# A helical minibinder against cysteine-rich KTR

## The starting interface

The starting design is an 84-residue helical minibinder set against cysteine-rich KTR from Lachnoanaerobaculum. All structures and effects on binding described here come from computation, not experiment.

Target sequence: MERKEENKIYSMPLLKNIGLQAVGKKGWKLTQCPVCGCKCFETPQARVLRDLKYVGMCTECMLRKRFCNKGVSNAN

Starting binder: SDEREIIVLAAMLANVVDALKLSGGKDKDAKRELREITRKIRRFLRRAPKKRKRLIKKMKRVLRKTLGISDEEVDEILRKYLGI

In silico complex, binder last:
């Protein structure tokens, strides 16, 4: 029932895109996307967004949700 | 608030720029996210011409702190991705 015009989401880079080199990188935490379950990274760069209560999901899921949230952009 | 919005957008920009750097530019999802974020920032700045300089200054401050880079590198990011 809740309709938010602006989604409070941020992207978590996908392991398949970044590679295993990031697994040991300080401040980067391997996790699973809460939407699709794919392995992705929490980053220290997103701390500002986490403090503002934004929810992380992998970049692919974030892009899909953001596109749906903006489905009226060309119609108007 | 406008200042909160530019802080959020700048943080998102910093996050995607770092992902592109680590992937050597190969992360196609990050490239697409970058395009969306830069479009939003440009549109936002266009809507607020009287506040433009102040908002850019705040965005630069967020990028510098979040990425831990020099003012010169911040200016390069703005020029390269936002055309400012």
């Amino acid at each position: 029932m809740e309709r938010k015009e602006e989604n409070k989401i941020y992207s978590m880079p996908l392991l398949k895109n970044i590679g295993l080199q990031a697994v040991g990188k300080k401040g980067w935490k391997l996790t699973q996307c809460p939407v699709c379950g794919c392995k992705c990274f929490e980053t220290p760069q997103a701390r500002v967004l986490r403090d503002l209560k934004y929810v992380g999901m992998c970049t692919e899921c974030m892009l899909r949700k953001r596109f749906c949230n903006k489905g009226v952009s060309n119609a108007n | 608030s406008d200042e909160r919005e530019i802080i959020v957008l700048a943080a998102m920009l910093a996050n995607v720029v770092d992902a592109l750097k680590l992937s050597g530019g190969k992360d196609k999802d990050a490239k697409r996210e970058l395009r969306e974020i830069t479009r939003k920032i440009r549109r936002f700045l266009r809507r607020a011409p009287k506040k433009r300089k102040r908002l850019i200054k705040k965005m630069k401050r967020v990028l510098r702190k979040t990425l831990g880079i020099s003012d010169e590198e911040v200016d390069e990011i703005l020029r390269k991705y936002l055309g400012i």

The binder's helix 1 runs along the target. Its V8, A11 and M12 cover a hydrophobic patch formed by the target's V48, L49 and Y54. Further along, N15 hydrogen-bonds to the target's S11 backbone and T43, D18 to the target's Q45, and A19 and L22 rest against the target's P13, K25 and W28.

The binder's D27, in the following loop, and D29, in helix 2, hydrogen-bond to the target's N17. Helix 2 then passes the target's T59, M62, L63 and R66, with the binder's E33 hydrogen-bonded to the target's S11. From helix 3, T66 touches the target's Q45. Each design below mutates one binder residue in the current lead, initially this starting design.

## Helix 2 and the end of helix 1

The first design, E36->M in helix 2, is predicted to bind more strongly than the start. The glutamate has no steady partner, whereas methionine packs against the target's M62 and R66. A flexible, nonpolar side chain probably suits both the neighbouring methionine and the arginine's hydrocarbon stem. This becomes the current lead.

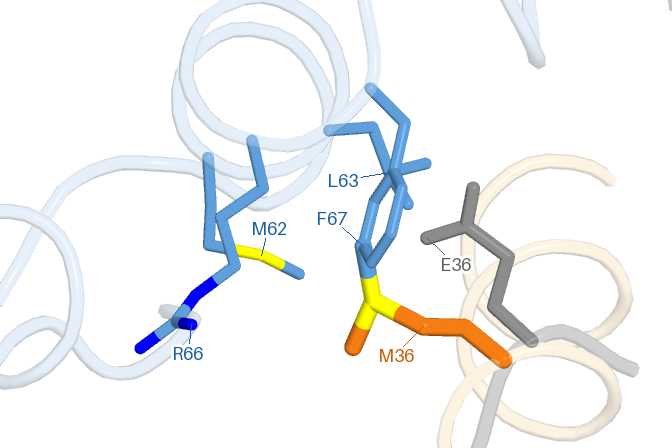
E36->M with the target's M62, L63, R66 and F67; in the close-ups the old side chain is gray, the new one orange and target residues blue. Each close-up shows one of several predicted models, with close polar atoms joined by dashes; a bond that most other predictions lack is treated as absent in the text.

After D18->E in helix 1, modelled binding improves. Aspartate packs on the target's W28 and Q45 and hydrogen-bonds to Q45. Glutamate keeps only the Q45 packing but forms a salt bridge with the target's K25. The extra methylene appears to put the charge within reach of a better partner. The current lead now carries M36 and E18.

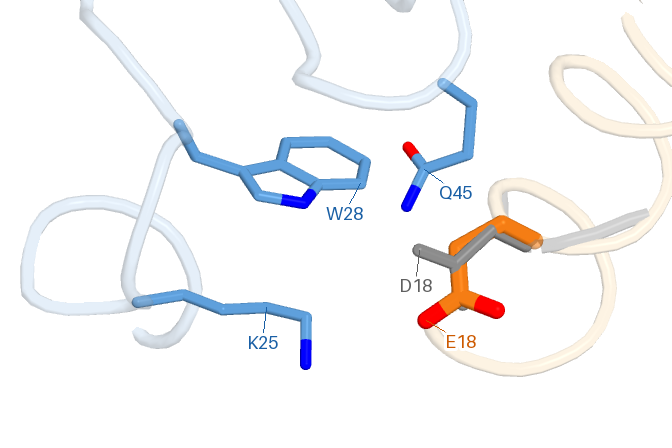
D18->E with the target's K25, W28 and Q45.

L22->I, one turn further along, is computed to be inconsequential for binding. Both isomers pack on the target's K25 and W28, and the backbone hydrogen bond to the target's Q21 persists. The binder's A11 also picks up the target's V48. This surface seems indifferent to where the side chain branches, and L22 stays.

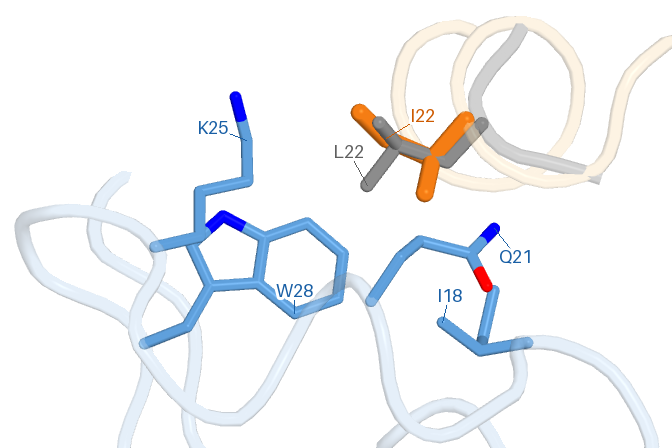
L22->I with the target's I18, Q21, K25 and W28.

A19->F in helix 1 is predicted to leave a poorer binder than the current lead. Alanine rests on the target's P13, and phenylalanine reaches the target's S11 as well. The binder's D29 gains contact with the target's E60, but its N15 loses a hydrogen bond to S11. The ring likely crowds that polar site, and A19 is kept.

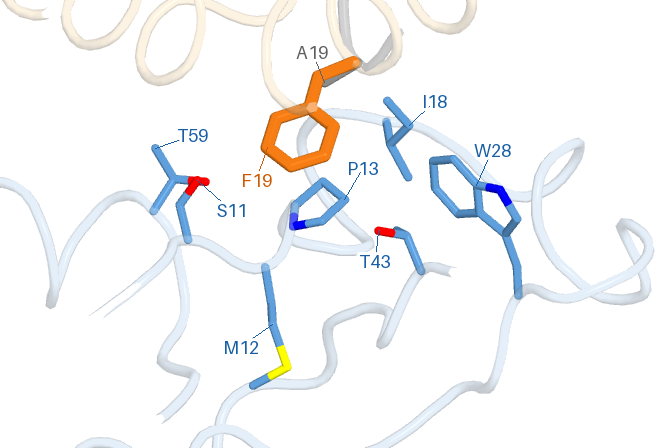
A19->F with the target's S11, M12, P13, I18, W28, T43 and T59.

## Around the rim

The D29->L design is expected to bind about as strongly as the current lead. Early in helix 2, aspartate hydrogen-bonds to the target's N17 and packs on T59. Leucine gives up the bond and lies across the target's T59, E60 and L63. The added packing may offset the polar loss, and D29 stays.

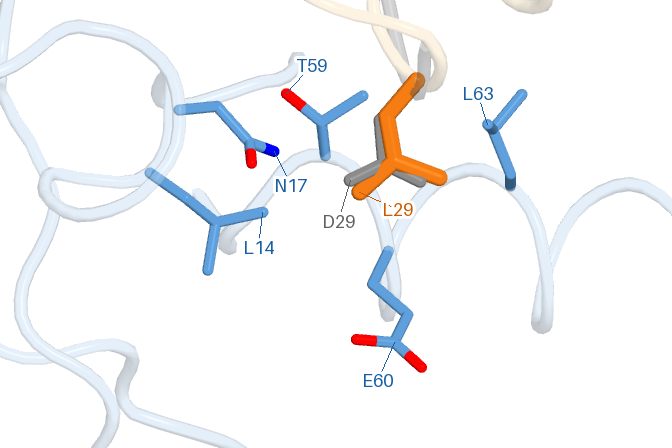
D29->L with the target's L14, N17, T59, E60 and L63.

Predicted binding remains comparable after V8->A in helix 1. Valine covers the target's L49 and Y54, while alanine reaches only Y54. The binder's I7, A11 and A14 gain contact with the target's L52, V48 and Q45 respectively, and E18 leaves Q45. The helix seems to resettle around the smaller residue. The mutation is not carried forward.

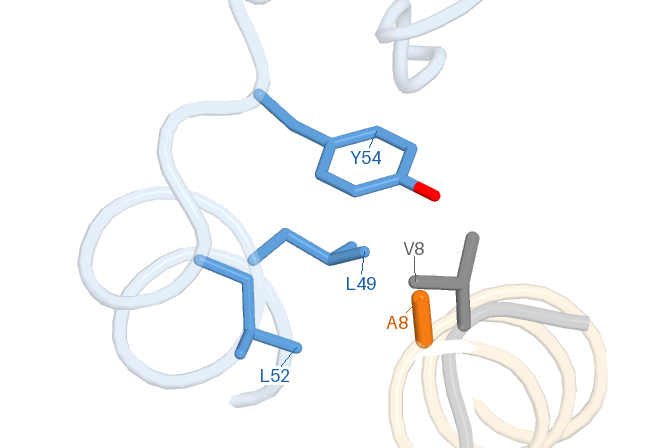
V8->A with the target's L49, L52 and Y54.

R43->Q in helix 2 makes no appreciable difference to computed binding. Neither residue touches the target steadily, which probably explains why removing the positive charge matters so little. The current lead keeps R43.

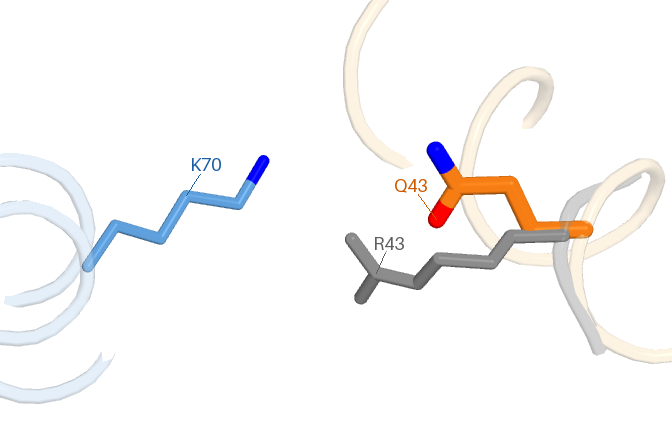
R43->Q with the target's K70.

A14->S in helix 1 is predicted to leave binding essentially unchanged. Alanine only grazes the target's Q45; serine packs on it, and the binder's T66 gains a backbone hydrogen bond to that glutamine. These small additions apparently count for little, and A14 stays.

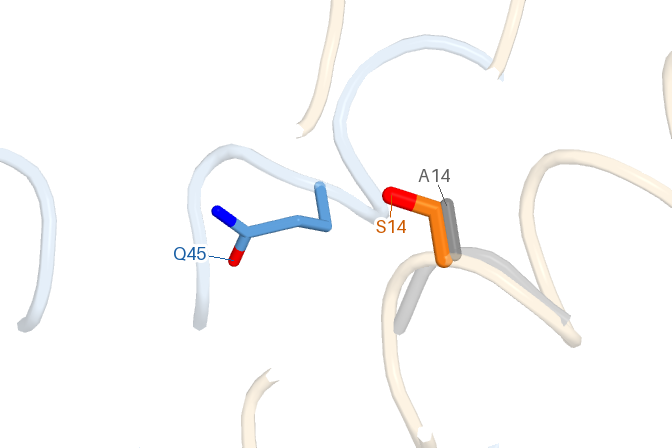
A14->S with the target's Q45.

The S23->G design, at the end of helix 1, matches the current lead in modelled binding. Serine and glycine alike just brush the target's N17 and I18, so there seems little for the side chain to contribute. S23 is retained.

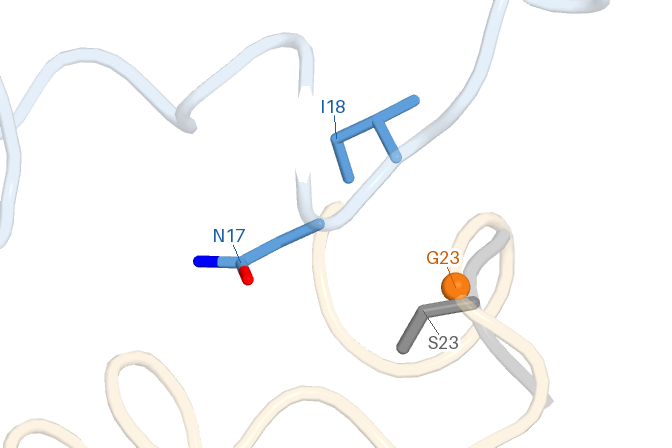
S23->G with the target's N17 and I18.

## Near the target's S11 and Q45

Predicted binding deteriorates sharply after N15->F in the middle of helix 1. Asparagine hydrogen-bonds to the target's S11, through both backbone and side chain, and to T43, while packing on Q45. Phenylalanine contacts the target's Y10, S11, Q45 and A46 but can make none of those bonds.

Elsewhere, the binder's M12 and M36 lose the target's L49 and M62, while D29 gains L63. The likely cause is a bulky ring forced into a site that needs a compact hydrogen-bonding group. N15 stays.

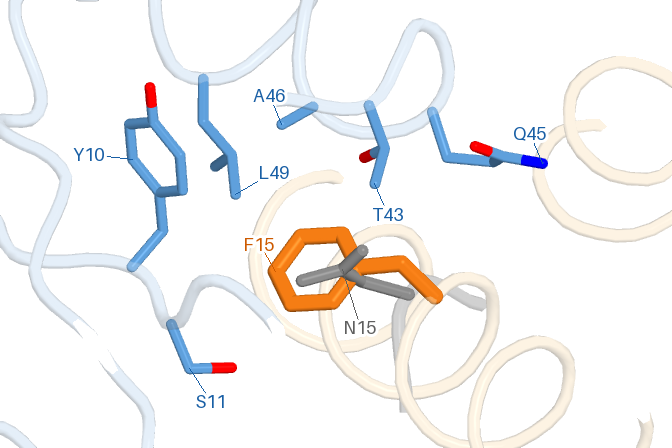
N15->F with the target's Y10, S11, T43, Q45, A46 and L49.

T66->Y in helix 3 is harmful to computed binding. Both residues pack on the target's Q45, so the ring finds no new partner. The binder's E18 shifts its packing from Q45 to the target's K25, M36 loses the target's M62, and D29 gains L63. Tyrosine may nudge the binder out of position, though the contacts do not settle the cause. T66 is kept.

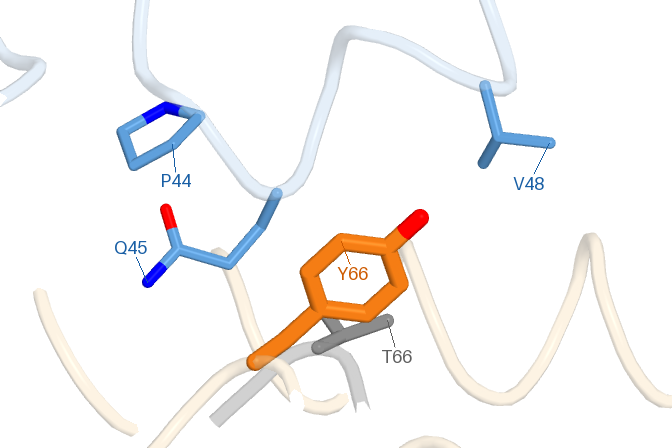
T66->Y with the target's P44, Q45 and V48.

## Along helix 2 and the hydrophobic patch

K40->R in helix 2 is expected to leave a binder much like the current lead. Lysine sits close to the target's positively charged R66, and arginine preserves that like-charge pairing. The electrostatics presumably change little, and the mutation is set aside.

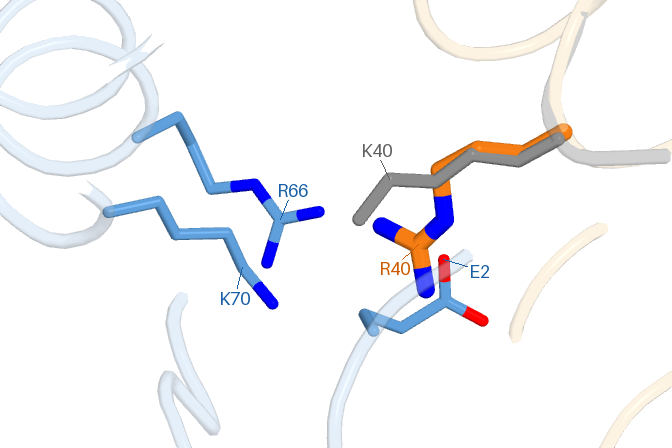
K40->R with the target's E2, R66 and K70.

The K40->A design is also predicted to bind as strongly as the current lead. Alanine removes the charge beside the target's R66 and makes no steady contact of its own. This suggests that the repulsion costs little, and the current lead is unchanged.

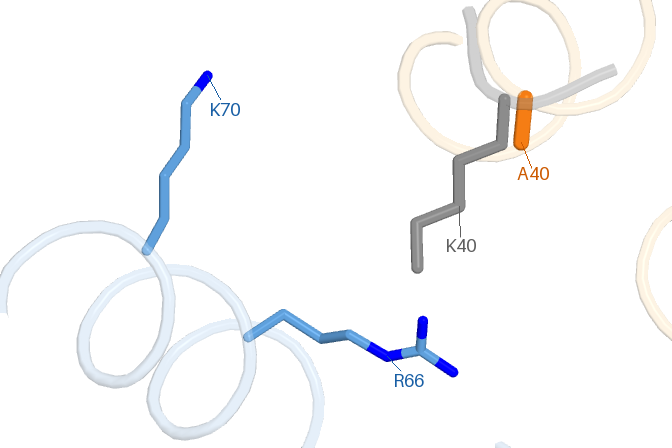
K40->A with the target's R66 and K70.

After E33->Q in helix 2, modelled binding falls steeply. Glutamine keeps a hydrogen bond to the target's S11 but packs on T59 in place of M62. The binder's N15 loses a hydrogen bond to S11, M36 loses the target's M62, and D29 gains L63.

Swapping a carboxylate for an amide removes a charge and replaces a hydrogen-bond acceptor with a donor, which may upset the network that E33 and N15 share around S11. The contacts only partly account for so large an effect. E33 stays.

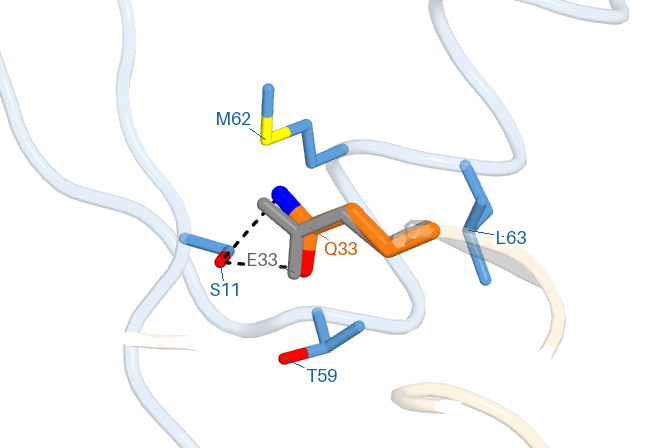
E33->Q with the target's S11, T59, M62 and L63.

A11->L in helix 1 is neutral for predicted binding. Alanine touches the target's L49, and leucine extends to V48 and Q45 too. The binder's A14 and T66 gain interactions with Q45, and D29 with the target's L63, but M12, E18 and M36 lose their packing on the target's L49, Q45 and M62. The larger residue seems merely to redistribute contact, and A11 remains.

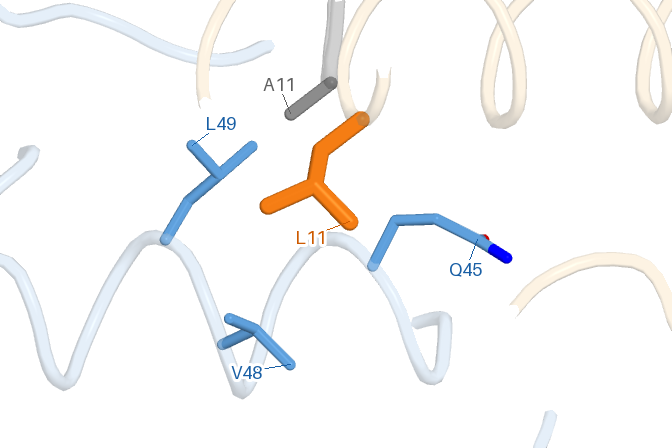
A11->L with the target's Q45, V48 and L49.

K40->E in helix 2 is predicted to make a better binder than the current lead. Where lysine faces a like charge, glutamate forms salt bridges with the target's R3 and R66. The binder's E5 also pairs with R3, although R39 now lies near the target's like-charged K70. Since arginine and alanine at position 40 both change little, the gain probably comes from new attraction more than from relieved repulsion. E40 joins M36 and E18 in the current lead.

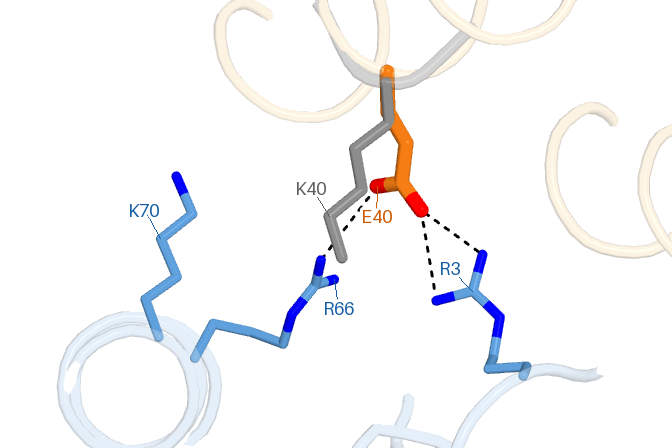
K40->E with the target's R3, R66 and K70.

The D29->P design is computed to bind about as well as the current lead. Proline loses the hydrogen bond to the target's N17 and packs on T59 and E60, while the binder's N15 loses its packing on the target's Q45. Proline is often tolerated in a helix's first turn, and, as with leucine, the N17 bond appears dispensable. D29 is retained.

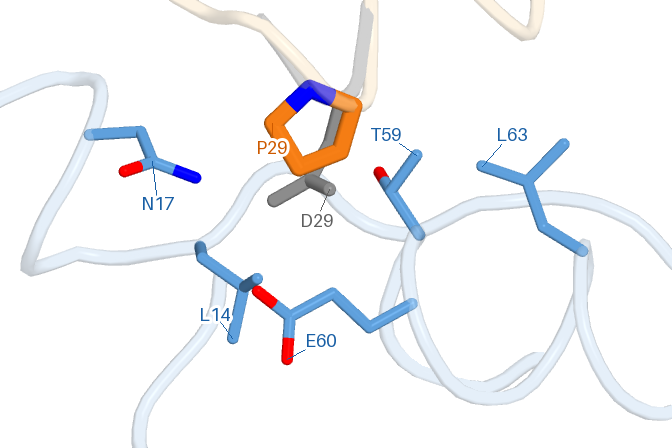
D29->P with the target's L14, N17, T59, E60 and L63.

## The assembled interface

The best design overall carries D18->E, E36->M and K40->E. Its interface is modelled with confidence, and it is predicted to bind far more strongly than the start.

Final binder: SDEREIIVLAAMLANVVEALKLSGGKDKDAKRELRMITREIRRFLRRAPKKRKRLIKKMKRVLRKTLGISDEEVDEILRKYLGI

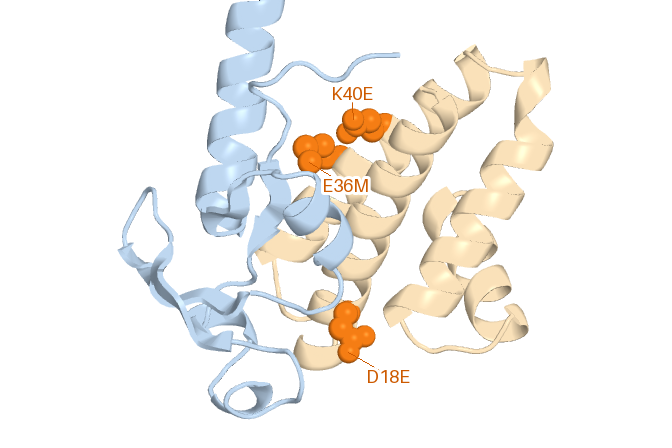
The final complex, with the target in pale blue, the binder in pale orange and the side chains that differ from the start as orange spheres.

## What the target wants

The predictions favor an intact polar centre around the target's S11 and T43, served by the binder's N15 and E33. Even the conservative glutamine at 33 carries a large predicted cost. They also disfavor aromatic bulk at binder positions 15, 19 and 66, where asparagine, alanine and threonine fare better.

Around that centre, they favor acidic side chains that reach the target's basic residues: glutamate at binder position 18 for K25, and at 40 for R3 and R66. At binder position 36 they favor a flexible hydrophobic residue, methionine, against the target's M62 and R66.

Nonpolar residues at binder positions 8, 11 and 12 cover the target's L49 and Y54, and position 22 covers W28. The changes of size or shape tried at 8, 11 and 22 are tolerated, as are the mutations at 14, 23, 29 and 43, but none brings a predicted gain.